Mutations in a nanobody against a Spirochaetales SCP2 domain-containing protein

The target is an SCP2 domain-containing protein from Spirochaetales: MDEKLMYLGKSWRDEGLKLLQSEIDPQKMHNVTTSMVDIYEHGPEGKEFFLFLKCEDGKVVTFETGEVPAPEAEFIIRGPYSVFASITRGELSSTRALMTGKLRLKGNMAKAVRLAPLADRVNKVLSMIPTDYREV

The starting nanobody, numbered sequentially along its chain, is: DVQLVESGGGLVQAGGSLRLSCAASGFTFSNFNMFWGRQAPGKGREWVSDINPDGSSTYYASSVKGRFTISRDNAKNTLYLQMNNLKPEDTALYYCVKVASYDDELGFVWGQGTQVTVSS

This is the structural model for those sequences.
Amino acid sequence: MDEKLMYLGKSWRDEGLKLLQSEIDPQKMHNVTTSMVDIYEHGPEGKEFFLFLKCEDGKVVTFETGEVPAPEAEFIIRGPYSVFASITRGELSSTRALMTGKLRLKGNMAKAVRLAPLADRVNKVLSMIPTDYREV
Amino acid sequence: DVQLVESGGGLVQAGGSLRLSCAASGFTFSNFNMFWGRQAPGKGREWVSDINPDGSSTYYASSVKGRFTISRDNAKNTLYLQMNNLKPEDTALYYCVKVASYDDELGFVWGQGTQVTVSS
């Protein structure tokens, strides 16, 4: 796998799902049942993209990406495409992005605070994918 | 009650080293990302570093990357910052920081801070 996969593209999503299901221990996800969707503003060609994740008892059961419209989710996080790309690359924690206002969150804040470290675990796994982020 | 108590600051010459500690209580420390922030005289608060719950992911401001190392010992409920090759511009009050939620708003819990002064 020497070629980079397009960020949020079909092949990237397929590889991400495989990695999330093989690399994430449900207990380290605190056996959470939740869903979240990231809405990527100002993406390539001025388009908005989404990344959707659903966990049941700590297991990743759904992982989808694409152009909006996005699935409904318990948590909705919106922000610039470049901020999300930085998080996936491991350059910025999702918790810091929320706390400094780089991302906007809709959903229950107490639960979100407890779940934010799990989002970073997900992004660490996704960072294993050789990725073309399309940031020119 | 959440309490974050920093220690290990002091006066050090440029090029020297210090290790800061933050004793945490009042929450399940091992479930939370933890942060170091600082405030230099006459400036606003600045993010320095953060670390995920099991310590496997660490993040640094560009001004300290390669010189500072964040770590945690979850058995001791303690956060650390190893600061090497210190520079006068690192002079600041250093804070341990935790994210919090109050009435559906995000906020921060900051410790009292520990002073680091780097002489040239």

All structures and binding outcomes here are computed predictions, and none has been checked by experiment.

Candidate 1. Asp104Gly removes a CDR3 side chain that only grazes the target's Met109. The predicted verdict is that it destabilizes binding, so the starting design remains the running best. The variant cannot be placed reliably on the target, and so light a contact hardly explains the loss. Glycine may make the loop too flexible.

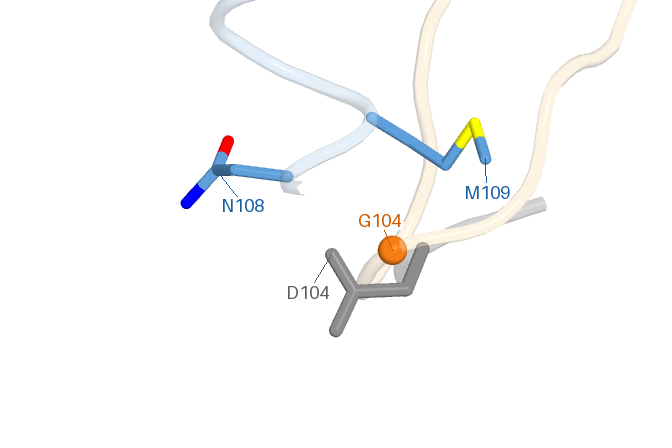
Asp104Gly near target Asn108 and Met109, with the old side chain in gray, the new residue in orange and the target's residues in blue. These views use one predicted model apiece and draw its polar contacts as dashes; the text goes by what most predictions agree on, which may be fewer bonds.

Candidate 2. Asp50Gln+Val99Met alters two loops. In CDR2, Asp50 hydrogen-bonds to target Ser93 and forms a salt bridge with Arg96, while in CDR3, Val99 rests against target Thr95, Met99 and Val113. This variant is expected to bind less tightly than the running best and is dropped. No dependable binding mode emerges. Glutamine gives up the charge that pairs with arginine, and methionine is longer and floppier than valine, but either could be responsible.

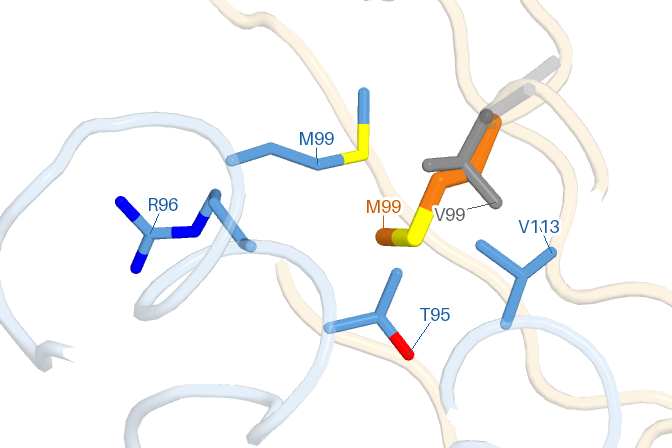
Val99Met laid onto the earlier design's pose, with target Thr95, Arg96, Met99 and Val113.

Candidate 3. Val99Phe puts an aromatic ring where valine meets the largely nonpolar patch of target Thr95, Met99 and Val113. In this binder, the mutation is predicted to be detrimental, and valine stays. The ring's contacts are uncertain, but it is probably too bulky and rigid for the space against these helical residues.

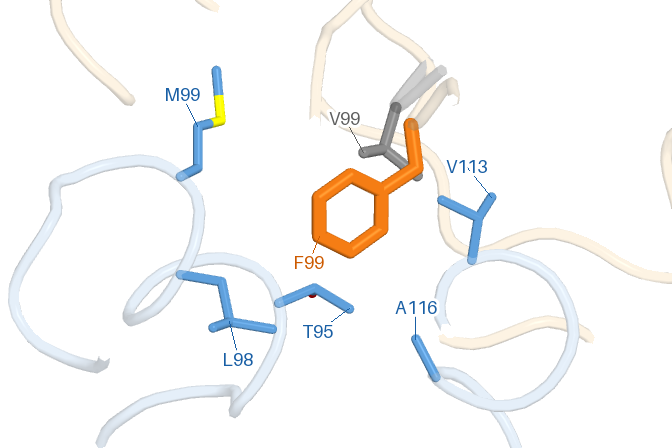
Val99Phe among target Thr95, Leu98, Met99, Val113 and Ala116.

Candidate 4. Asp50Thr changes only the aspartate that engages target Ser93 and Arg96. Following this mutation, the nanobody is expected to bind less tightly, so it is set aside. The model settles on no convincing complex. Threonine can still make hydrogen bonds, but like glutamine it is neutral, which suggests that the carboxylate matters beside the target's arginine.

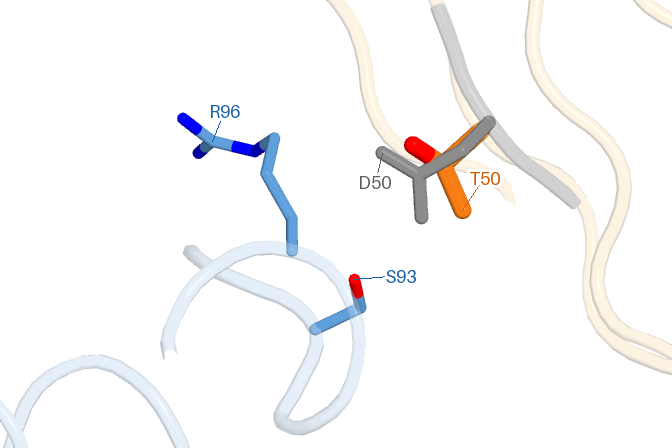
Asp50Thr laid onto the earlier design's pose, with target Ser93 and Arg96.

Candidate 5. Phe35Ile+Val99Thr changes two residues with overlapping footprints. Phe35 in CDR1 lies against target Thr95, Arg96 and Met99, and the binder's Val99 against target Thr95, Met99 and Val113. Swapping in the pair leaves a weaker predicted binder, with no trustworthy pose, and neither mutation is kept. Losing the ring and adding a hydroxyl could each erode the nonpolar packing, though their effects cannot be separated.

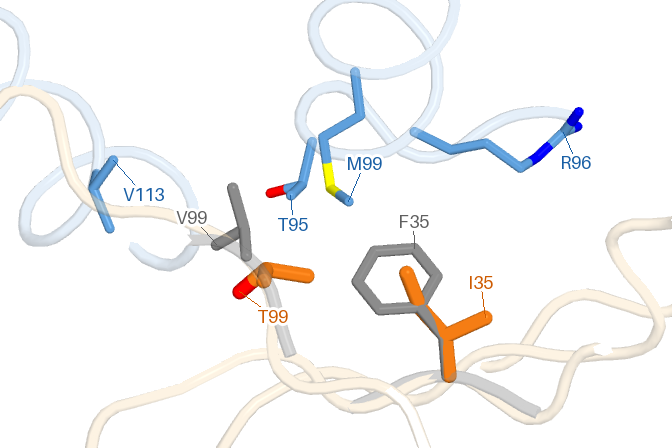
Phe35Ile+Val99Thr laid onto the earlier design's pose, with target Thr95, Arg96, Met99 and Val113.

Candidate 6. Asp104Thr places a neutral, beta-branched residue at the CDR3 position that brushes target Met109. Against the running best, it ranks lower for predicted binding and is discarded. Its position on the target is unresolved, so contacts offer no explanation. Threonine and glycine both differ from aspartate in backbone preference, and the loop may favor a residue of aspartate's shape.

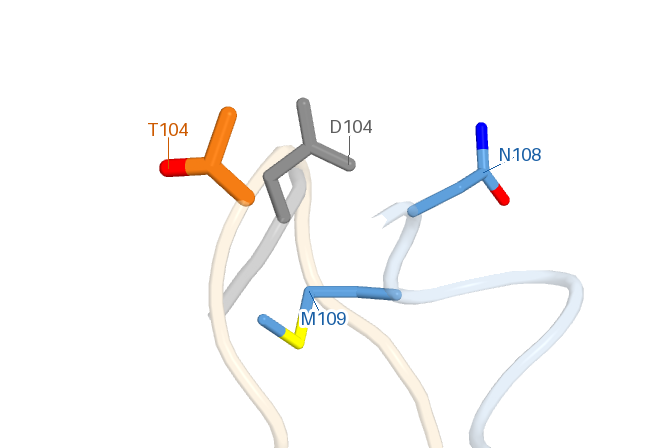
Asp104Thr beside target Asn108 and Met109.

Candidate 7. Val99Leu adds a carbon to the side chain facing target Thr95, Met99 and Val113. The computed verdict is that it stabilizes binding, and this becomes the running best. Leucine touches the same residues, so the gain probably comes from a snugger fit. It reaches farther than valine and stays nonpolar, without the bulk of phenylalanine's ring.

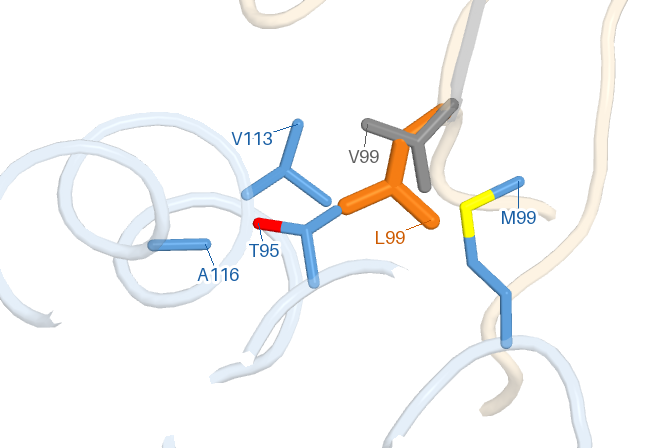
Val99Leu among target Thr95, Met99, Val113 and Ala116.

Candidate 8. Leu106Ile, made with Leu99 now in place, moves the branch point of a CDR3 side chain that leans on target Met109. On this prediction, the variant may well bind less tightly than the running best, and Leu106 is retained. No reliable pose is found. Since the two residues are isomers, shape is the likely issue, with branching next to the backbone perhaps disturbing the loop or its packing.

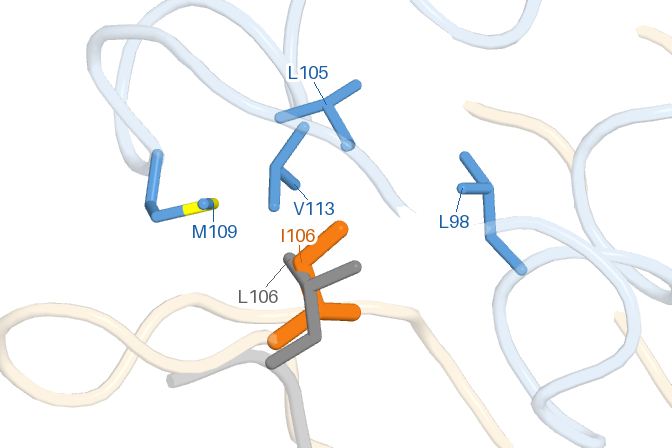
Leu106Ile with target Leu98, Leu105, Met109 and Val113.

Candidate 9. Asn33Lys replaces a CDR1 amide that, in the running best, hydrogen-bonds to target Thr95 and Asp120 and sits against Pro117. The mutation is predicted to be severely detrimental to binding and is not carried forward. One might expect lysine to pair with the target's Asp120, but no credible complex results. The site probably suits a short polar group and lacks room for a long charged one.

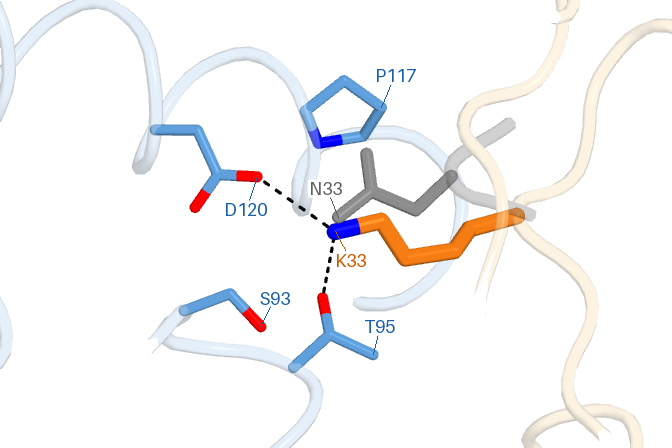
Asn33Lys with target Ser93, Thr95, Pro117 and Asp120.

Candidate 10. Ser57Arg puts a long, positive side chain in CDR2, where serine only just reaches target Lys124. With this mutation, the nanobody is expected to bind more tightly, and it becomes the running best. Arginine lies along target Gly90 and Lys124 and hydrogen-bonds to Ser127, so its reach plausibly extends the interface. Nearby, the binder's Asn52 and Pro53 come against target Asp120, with Asn52 forming a hydrogen bond. In exchange, Phe35 loses target Met99, Pro53 loses target Pro117, and Asp54 gives up its salt bridge to target Arg121.

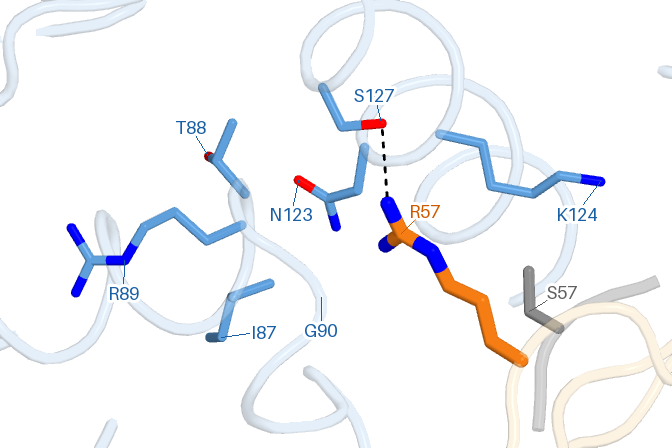
Ser57Arg with target Ile87, Thr88, Gly90, Lys124 and Ser127.

Candidate 11. Asn31Asp+Asp104Asn adds a negative charge to CDR1 and removes one from CDR3. Asn31 hydrogen-bonds to target His30 and contacts Pro117, while Asp104 skims target Gly107, Asn108 and Met109. Swapping in both gives a stronger predicted binder, and they join Leu99 and Arg57 in the running best. Asp31 keeps the old contacts and also nestles against target His30. Asn104 now rests on target Met109 and hydrogen-bonds to its backbone. A carboxylate may suit the histidine, and asparagine preserves aspartate's shape while adding a hydrogen-bond donor, but neither mutation can be credited alone.

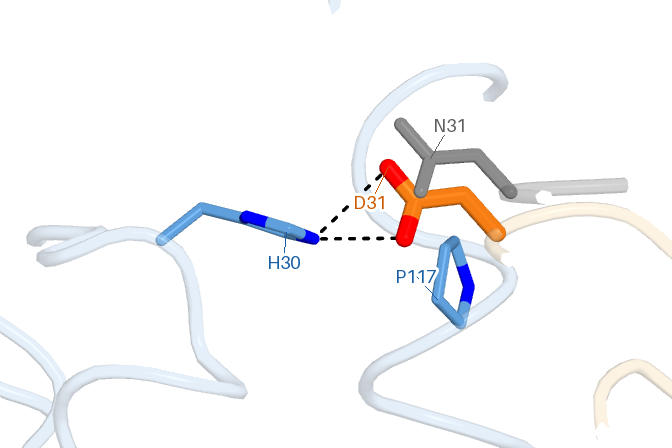
Asn31Asp beside target His30 and Pro117.

Candidate 12. Leu99Pro replaces the leucine covering target Thr95, Met99 and Val113. The modelled verdict is that it strongly destabilizes binding, so leucine stays. The variant has no well-defined placement. Proline has less reach, lacks a backbone NH and restricts the chain, so it could both uncover the patch and distort the base of CDR3.

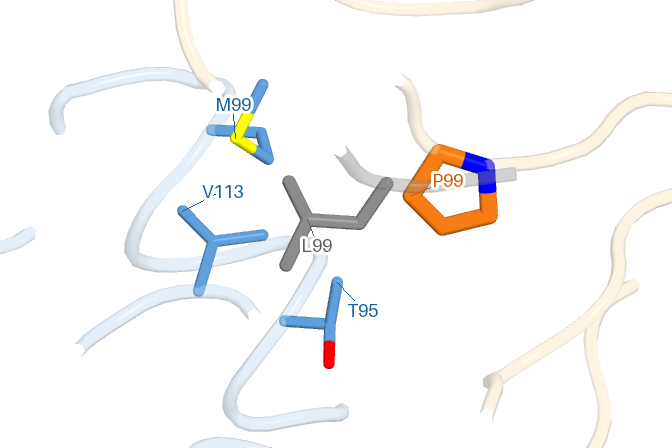
Leu99Pro with target Thr95, Met99 and Val113.

Candidate 13. Arg57Gly removes a side chain that, in the running best, runs past target Gly90 and Lys124 and hydrogen-bonds to Ser127 and the backbone of Ile87 and Thr88. The variant ranks far lower for predicted binding and is rejected. Glycine makes no lasting contact, Asn52 lets go of target Asp120, and Asp31 leaves target Pro117. New packing of Asn33 on target Thr95, and of Phe35 on target Arg96 and Met99, does not compensate. The arginine appears to anchor this side of the interface, and glycine may also loosen CDR2.

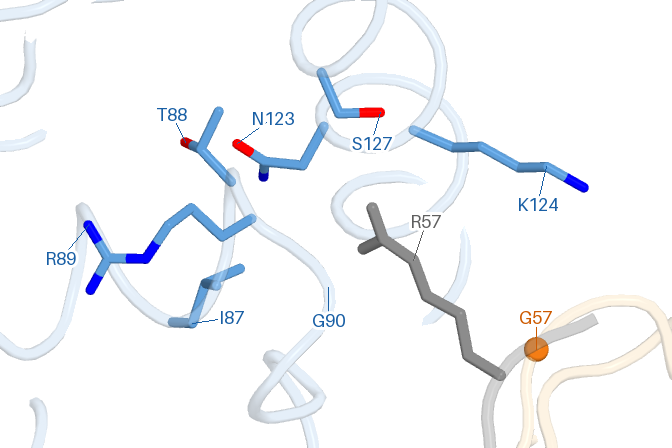
Arg57Gly with target Ile87, Thr88, Gly90, Lys124 and Ser127.

Candidate 14. Asp31Ser shortens and neutralizes the residue that hydrogen-bonds to target His30 and lies against both His30 and Pro117. Taken alone, the mutation is predicted to loosen binding, and the running best stands. Serine still touches the proline but loses the histidine, probably because its hydroxyl lacks the reach of the carboxylate.

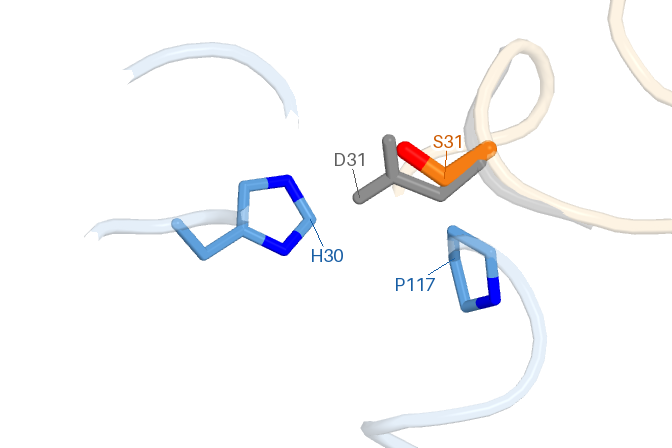
Asp31Ser beside target His30 and Pro117.

Candidate 15. Asp31Leu offers target His30 and Pro117 a similarly branched but nonpolar side chain in place of their aspartate partner. This is predicted to be detrimental to binding, and Asp31 is kept. Leucine touches the histidine but loses the hydrogen bond and the proline contact. Elsewhere, Phe35 gains target Arg96 and the binder's Leu99 loses target Met99. Together with the serine result, this suggests that position 31 needs both reach and hydrogen bonding.

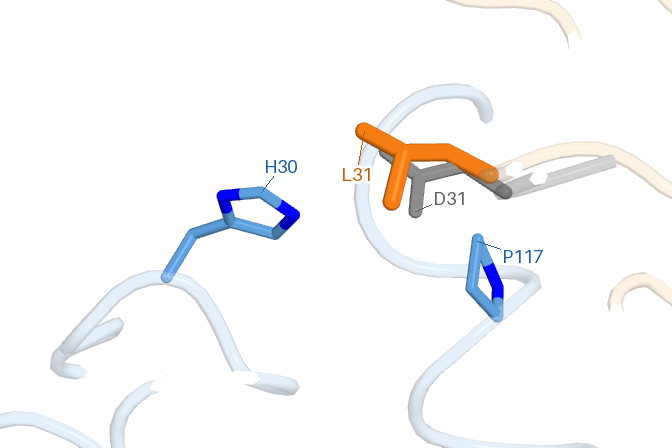
Asp31Leu beside target His30 and Pro117.

The best design overall is candidate 11, which differs from the start by Asn31Asp+Ser57Arg+Val99Leu+Asp104Asn: DVQLVESGGGLVQAGGSLRLSCAASGFTFSDFNMFWGRQAPGKGREWVSDINPDGSRTYYASSVKGRFTISRDNAKNTLYLQMNNLKPEDTALYYCVKLASYDNELGFVWGQGTQVTVSS

It ranks far above the starting design for predicted binding, although confidence in its modelled interface is only moderate.

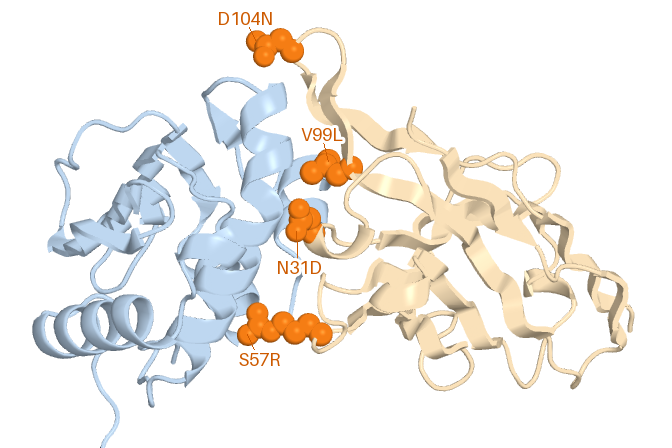
The whole final complex, with the target in pale blue, the binder in pale orange and the side chains that differ from the start as orange spheres.

For this target, the predictions favor closely fitted nonpolar side chains over its helical residues Thr95, Leu98, Met99, Met109 and Val113. Leucine is the preferred residue among those tried at binder positions 99 and 106, with Phe32, Phe35 and Phe108 adding aromatic packing. Alongside them, and untested by mutation, the binder's Trp47 meets target Arg96, and Tyr59 covers the target loop from Gly90 to Ser93.

Around that patch, the predictions favor polar groups of suitable length. Binder position 57 does best with arginine, which reaches target Ser127 and the backbone of Ile87 and Thr88. Position 50 prefers aspartate, which hydrogen-bonds to target Ser93, although its initial salt bridge is absent from the final model. Asp31 facing target His30 and Asn104 facing the backbone of target Met109 are favored as a pair, while Asn52 and Asp54 engage target Asp120 and Lys124, respectively.

In the binder, the predictions argue most strongly against lysine at 33, glycine at 57 and proline at 99. They also disfavor phenylalanine at 99, isoleucine at 106, threonine at 50, glycine or threonine at 104, and serine or leucine at 31.